The target is a putative esterase.

Target sequence: MAEHETVVRWDDGSDVGPGTDELSGLDYMRKVVAGELPESPMSSHAALHVVSAGPGEVSVRCSPDESHFNRIGSVHGGLMCTLLDSALGGAVHTTVPAGTGFTSIDINVSYLRAVFPENAPLLCNARVTKPGRRVAFAEGEVVDARGKTVATATSTFLVFALEDRPRRRG

Starting nanobody, numbered sequentially along the chain: EVQLVESGGGQVETGGSLRLSCQASGSTSRIILMAWFRQRPGKEREFVATIFGLFPSTTYGSSVKGRFTISRDNAKSTVYLQMNSLKPEDTAVYYCYAKRFGSESWGQGTQVTVSS

This is the structural model for those sequences.
């Protein structure tokens, strides 16, 4: 039985997150696209990269490999969900001002086609369908390198002022 | 809506070259990727090549890899397919394709005929 390994590295920025009180969400996401701020630690595990950010919209690239397989040798549906959740949250992030947090409260994913590494790169495009001060709605789709839509999703987010967020403990 | 117009098809001898063009018009700013597909006589439409709009990535079908090159001119909203070392089995109608969020568009196609 051959054993495989991969190395995953991420920045130790656990106290830095969405809705910082110094940057609007759009400015934050544009700095991530520009490489001036780091991707999330999960992005390192899931091979995700934010390639575009605009008002109410983001696009995230994913290049899955064999470490992302399910038991039958296709890309795990959980990776697709992670990609969609990241892009949907990123889209909402671009709509919030400084000092505003958000969190997903659902995600509804439809898997349309099986995905294999030869379908890479995958591109997830997400957009906010309804912004709001308390609740936001977003939708997204994942396309493969041949232009086929392989998954879609919708998601609902809670939006709140960071001053109302429970503090993390050290 | 996006409209796609192909040009550059024609007849060429085996080993020759052709360059196809696809000009997009309409709502082109939201195009995620553009691609070429082809339909050979008696066969189903098959993938030829893709180019993404948001990052520099191209993908080719196995039968054309190394011989065909896809490229784009964003200022002209135009995608090109440079076809070198053409073979009779490359004879097909070539279709331009554009993908946008939630929709897709196809051109009407341009005939390429490679003679022995």
């Amino acid at each position: 039985m051959a054993e495989h390994e991969t190395v995953v590295r991420w920045d130790d920025g656990s106290d830095v997150g969405p809705g910082t009180d110094e940057l609007s969400g759009l400015d934050y996401m544009r700095k991530v696209v520009a490489g001036e701020l780091p991707e999330s630690p999960m992005s390192s595990h899931a091979a995700l990269h934010v390639v575009s950010a605009g008002p109410g919209e983001v696009s995230v690239r994913c290049s899955p490999d064999e470490s992302h397989f399910n038991r039958i040798g296709s890309v795990h549906g959980g990776l697709m969900c992670t990609l969609l959740d990241s892009a949907l949250g990123g889209a909402v992030h671009t709509t919030v001002p400084a000092g505003t947090g958000f969190t997903s409260i659902d995600i509804n994913v439809s898997y349309l086609r099986a995905v294999f590494p030869e379908n890479a790169p995958l591109l997830c495009n997400a957009r906010v369908t309804k912004p709001g001060r308390r609740v936001a709605f977003a939708e997204g789709e994942v396309v493969d390198a041949r232009g086929k839509t392989v998954a879609t999703a919708t998601s609902t987010f809670l939006v709140f002022a960071l001053e109302d967020r429970p503090r993390r403990r050290g | 809506e996006v409209q796609l117009v192909e040009s550059g098809g024609g007849q060429v001898e085996t080993g020759g070259s052709l360059r196809l063009s696809c000009q997009a018009s309409g709502s082109t700013s939201r195009i995620i990727l553009m691609a070429w597909f082809r339909q050979r006589p008696g066969k189903e439409r098959e993938f030829v090549a893709t180019i993404f709009g948001l990052f520099p990535s191209t993908t080719y079908g196995s039968s054309v890899k190394g011989r065909f090159t896809i490229s784009r001119d964003n200022a002209k909203s135009t995608v090109y397919l440079q076809m070198n070392s053409l073979k009779p089995e490359d004879t097909a109608v070539y279709y331009c394709y554009a993908k946008r969020f939630g929709s897709e568009s196809w051109g009407q196609g341009t005939q390429v005929t490679v003679s022995s």

Every structure and outcome here comes from computation, and no affinity was measured.

With the binder's Leu33 to Trp, in CDR1, predicted binding weakened sharply compared with the starting design, which served as the template. Leu33 had rested against the target's loop residue Gly147, and the Trp candidate could not be placed reliably. Glycine lets a neighbor come right up to the backbone, so there may have been no room for an indole ring.

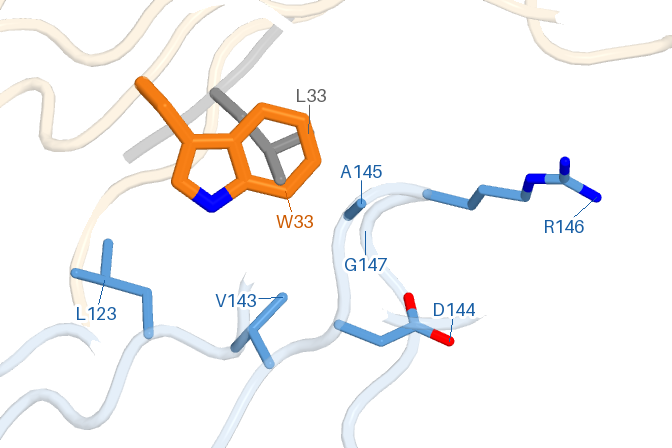
Leu33 to Trp near the target's Val143 and Asp144 to Gly147, with the old side chain in gray, the new one in orange and target residues in blue. In every panel, a dashed line is a polar contact in that particular model; the description keeps to bonds found in a majority of the models.

For the Ser57 to Arg variant, in CDR2, binding to the target probably deteriorated a great deal. Ser57 had only grazed the target's Pro121, and no dependable binding arrangement emerged with Arg. A long, positive side chain may have crowded this edge or been repelled by the target's nearby Arg61.

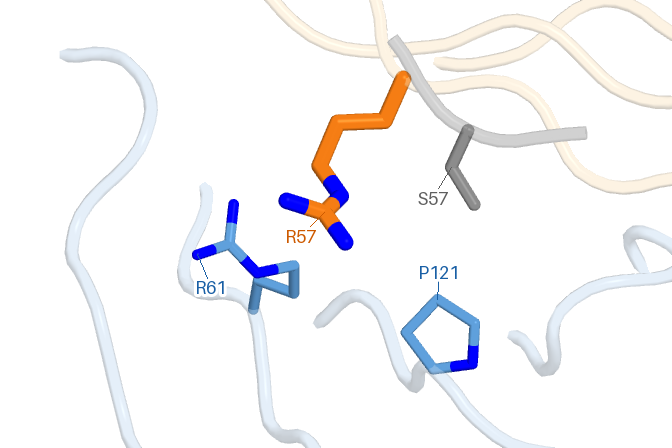
Ser57 to Arg, with the target's Arg61 and Pro121.

Introduced into CDR1, Ile32 to Leu gave a predicted affinity that was essentially conserved. Leu lay against the target's strand residues Leu123 and Asn125 just as Ile had, and the binder's Tyr97 picked up a contact with the target's Gly147. The site seemed to accept either branching pattern, but with no clear gain the template kept Ile.

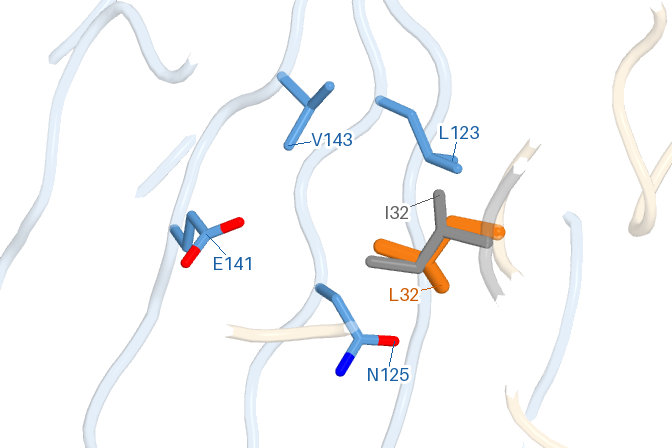
Ile32 to Leu, with the target's Leu123, Asn125, Glu141 and Val143.

With Thr50 to Val, in CDR2, modelled binding became much weaker. Thr50 had both touched the target's Ala145 and hydrogen-bonded to its backbone, while the Val candidate had no trustworthy docked structure. Val has nearly the shape of Thr but lacks the hydroxyl, which suggests that the hydrogen bond mattered.

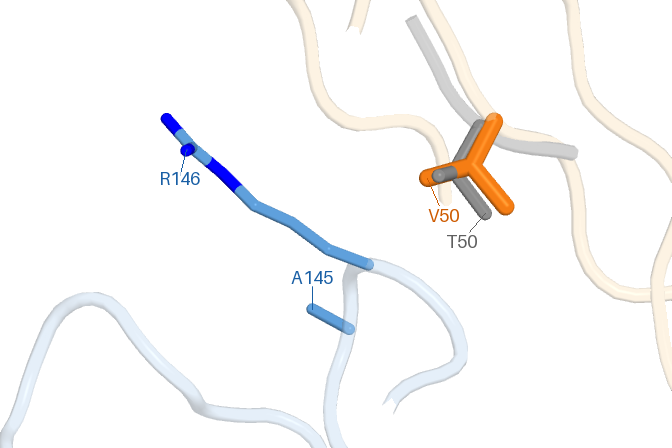
Thr50 to Val, with the target's Ala145 and Arg146.

For the Phe101 to Gly variant, in CDR3, binding was predicted to deteriorate severely. The ring had spread across the target's Asn125, Arg127 and Glu139 to Glu141, and without it the binder's position became uncertain. Gly probably cost both that broad contact and some of the loop's stiffness.

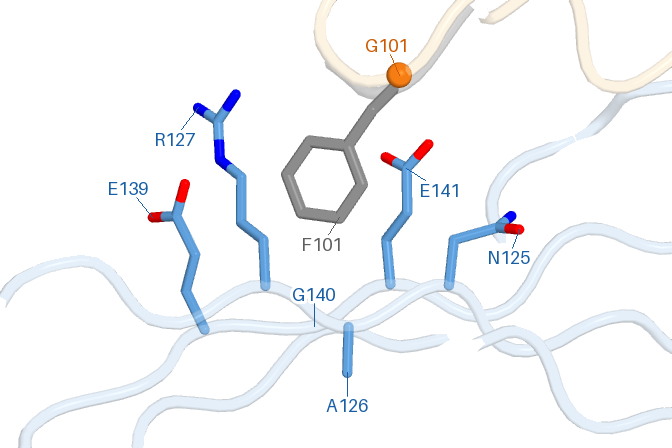
Phe101 to Gly, with the variant laid onto the earlier design's pose beside the target's Asn125 to Arg127 and Glu139 to Glu141.

Placed in the binder, Ile32 to Asn gave a computed affinity that was badly compromised. No convincing complex was found to show what replaced Ile's contacts with the target's Leu123 and Asn125. Asn is about the size of Leu, which was tolerated, so its short, polar side chain was plausibly a poor partner for the greasy Leu123.

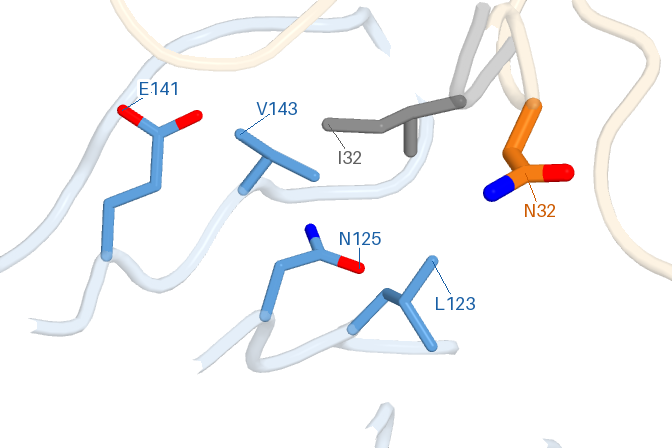
Ile32 to Asn, with the variant laid onto the earlier design's pose beside the target's Leu123, Asn125, Glu141 and Val143.

With Lys99 to His, in CDR3, predicted binding held steady. Lys99 had made a salt bridge with the target's Glu141, leaned on Val143 and hydrogen-bonded to Thr149. His kept the Val143 contact and formed a hydrogen bond with Glu141, but lost Thr149. A polar partner for Glu141 was apparently enough even without a salt bridge. The template retained Lys.

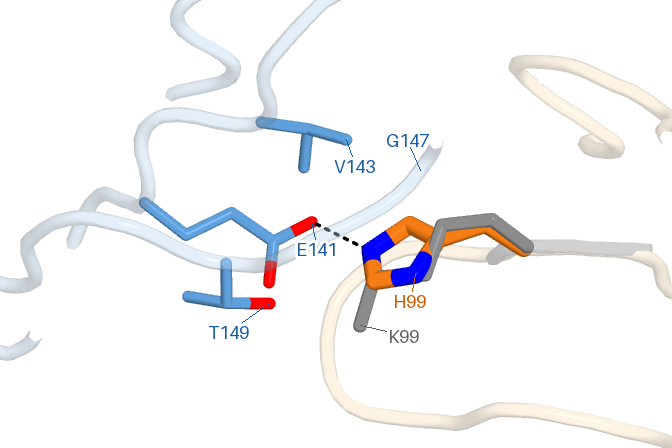
Lys99 to His, with the target's Glu141, Val143, Gly147 and Thr149.

For the Ile32 to Gln variant, binding to the target probably persisted with little change. Gln maintained the contacts with the target's Leu123 and Asn125, although the binder's Phe55 slipped off Leu123. Polarity alone therefore could not account for the Asn result. Gln's extra methylene may have supplied nonpolar contact while carrying the amide farther out. Ile again stayed in the template.

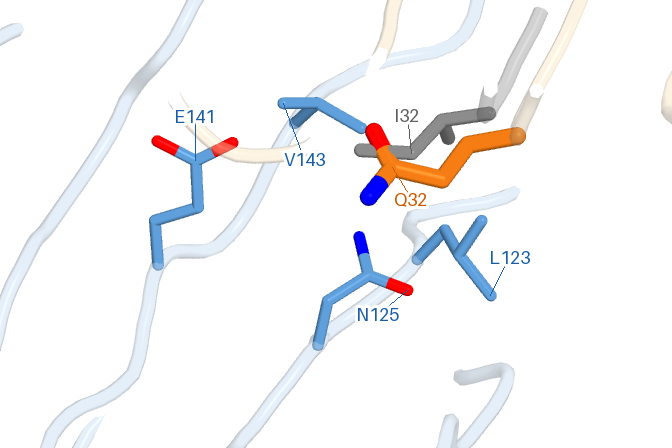
Ile32 to Gln, with the target's Leu123, Asn125, Glu141 and Val143.

Introduced into CDR2, Phe52 to Ile left the predicted affinity heavily compromised. Phe52 had nestled among the target's Pro121, Leu123 and Ala145, and the Ile candidate could not be docked with any certainty. A shorter side chain that branches near the backbone probably could not span this nonpolar patch.

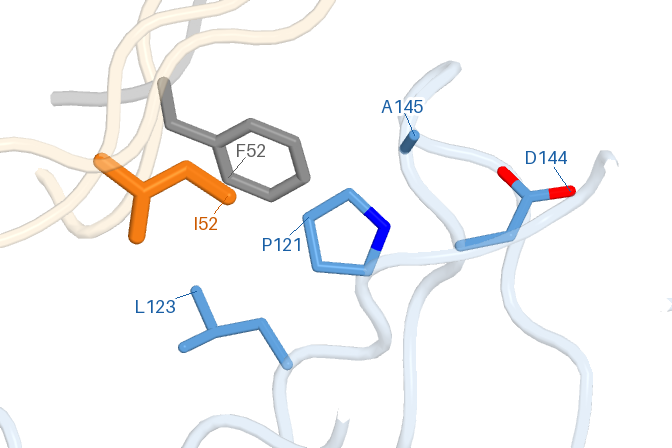
Phe52 to Ile, with the target's Pro121, Leu123, Asp144 and Ala145.

With Phe52 to Leu, computed binding also weakened greatly. Once more, no reliable arrangement replaced the ring's contacts with the target's Pro121, Leu123 and Ala145. Moving the branch point outward did not help, so the patch seemed to need the size or flat face of an aromatic ring.

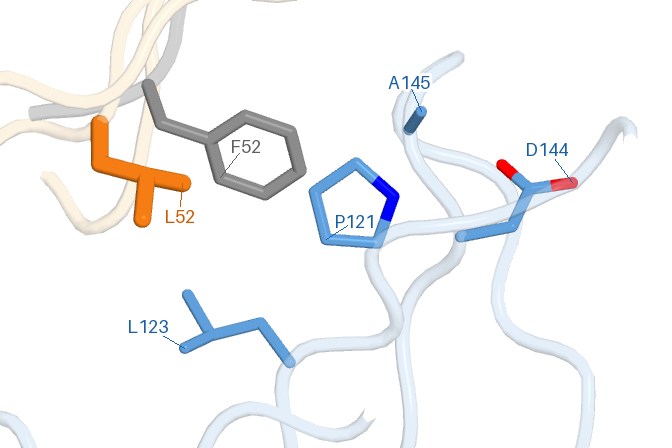
Phe52 to Leu, with the target's Pro121, Leu123, Asp144 and Ala145.

For the Ser57 to Ala variant, binding to the target probably improved, and this candidate became the template. Ala brushed the target's Pro121 as lightly as Ser had, so the local contact did not explain the gain. Elsewhere, the binder's Ile32 traded the target's Asn125 for Val143, Leu54 traded Ser52 for Leu123, Tyr97 settled against Gly147, and Phe52 left Leu123. Taken with the Arg result, this suggested that a small side chain suited position 57, perhaps by letting its neighbors settle toward nonpolar partners.

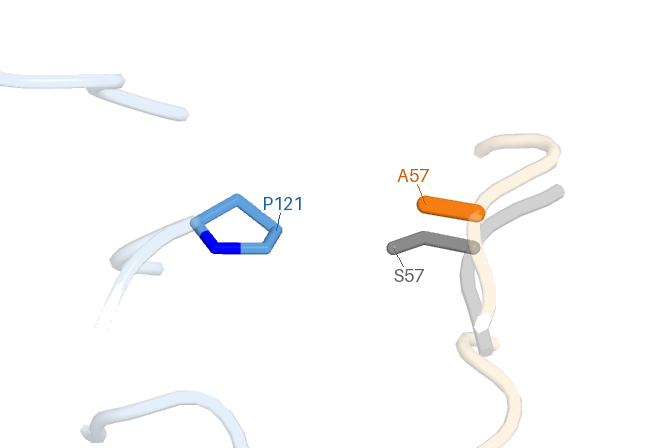
Ser57 to Ala, with the target's Pro121.

Added to the Ala57 template, Leu33 to Phe gave an expected affinity that was severely compromised. Leu had still been touching the target's Gly147, whereas the Phe candidate had no credible placement. As with Trp, a rigid ring was probably too bulky so close to the target's backbone.

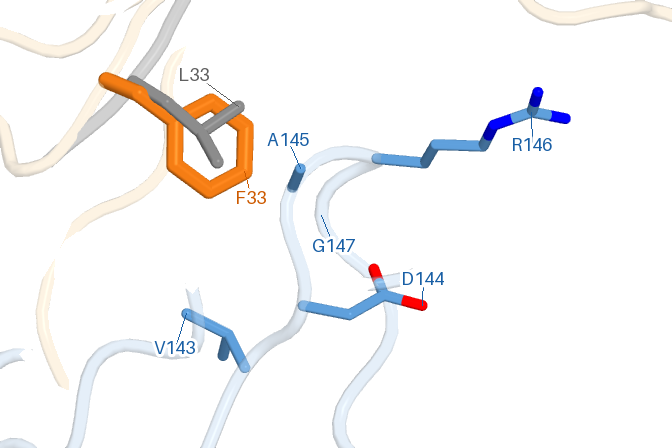
Leu33 to Phe, with the target's Val143 and Asp144 to Gly147.

With Lys99 to Arg, predicted binding improved, and the mutation joined Ala57 in the template. In the Ala57 design, Lys had held the target's Glu141 salt bridge and Val143 contact but no longer bonded to Thr149. Arg kept both interactions, lay against Gly147, and hydrogen-bonded to the Gly147 backbone and to Thr149. Its broad guanidinium group can donate hydrogen bonds in several directions, which likely let it link partners that neither Lys nor His engaged all at once.

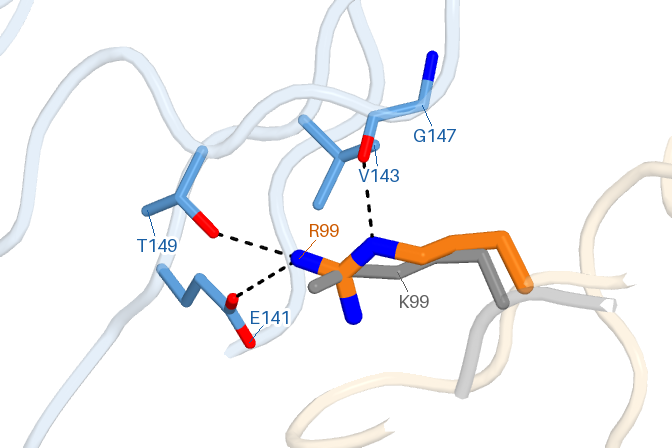
Lys99 to Arg, with the target's Glu141, Val143, Gly147 and Thr149.

For the Ile32 to Asn variant of this Ala57 and Arg99 template, modelled binding deteriorated steeply. Ile had touched the target's Leu123 and Val143, but Asn reached only Leu123. The binder's Arg99 stopped resting on Gly147, Phe101 shifted from Leu123 and Cys124 toward Arg127 and Glu139, and Phe52 regained Leu123. The short amide again seemed a poor fit for a nonpolar surface, and the disturbance appeared to spread into CDR3.

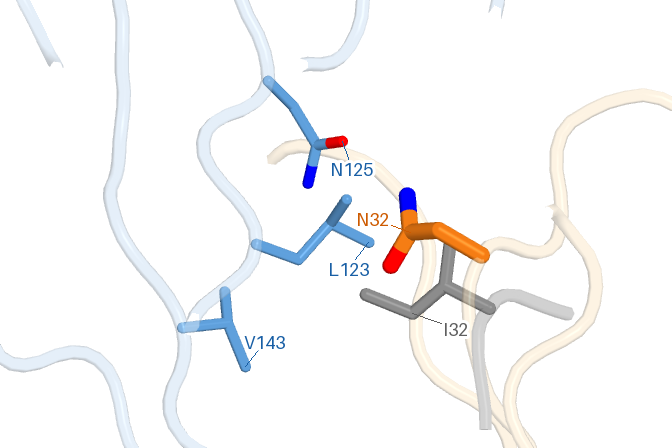
Ile32 to Asn, with the target's Leu123, Asn125 and Val143.

Introduced into the same template, Leu33 to Phe gave a predicted affinity that was far lower. The binder adopted a different orientation, with Phe33 against the target's Leu123 rather than Gly147, where Leu had been. This was consistent with a ring not fitting the original site.

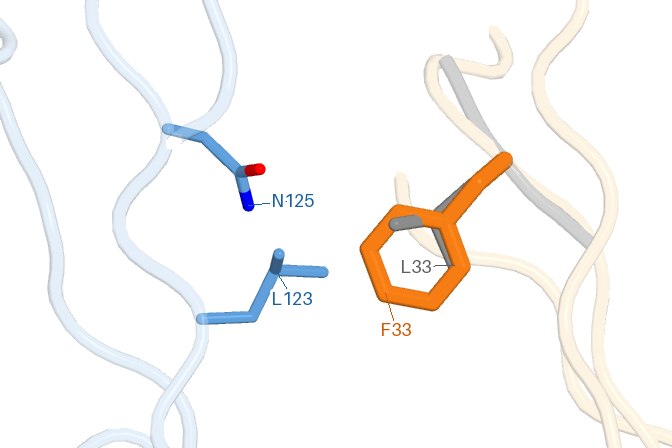
Leu33 to Phe, with the old binder laid onto the new pose beside the target's Leu123 and Asn125.

The best design overall carried Ser57 to Ala and Lys99 to Arg. It was predicted to bind far better than the starting nanobody, with a confidently modelled interface.

Final sequence: EVQLVESGGGQVETGGSLRLSCQASGSTSRIILMAWFRQRPGKEREFVATIFGLFPATTYGSSVKGRFTISRDNAKSTVYLQMNSLKPEDTAVYYCYARRFGSESWGQGTQVTVSS

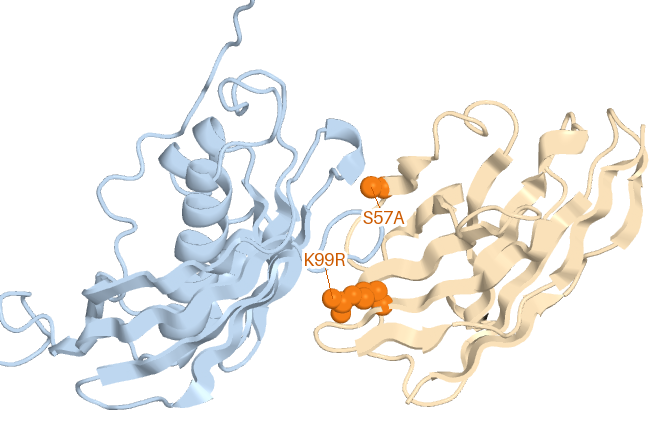
The final complex, with the target in pale blue, the binder in pale orange and the changed side chains, Ala57 and Arg99, as orange spheres.

The predictions favored a binder that covered the target's nonpolar patch at Pro121, Leu123 and Val143 while hydrogen-bonding to the loop from Ala145 to Thr149. On the binder, that meant Phe at 52 against Pro121 and Ala145, Phe at 101 across the strands, and Thr at 50 for the Ala145 backbone. Arg did best at 99, joining Glu141, Gly147 and Thr149. Position 33 favored Leu beside Gly147, position 57 favored a small Ala, and position 32 accepted Ile, Leu or Gln, at least in the starting design.

Other binder contacts were present at both start and finish but were never tested by mutation: Arg30 with the target's Glu57, Phe47 with Arg146, Leu54 and Phe55 with Val51, Tyr97 with Gly147, and the Gly102 backbone with Glu141. The predictions argued against aromatic rings at 33, Arg at 57, Asn at 32, losing the hydroxyl at 50, and replacing the ring at 52 with Ile or Leu or the ring at 101 with Gly.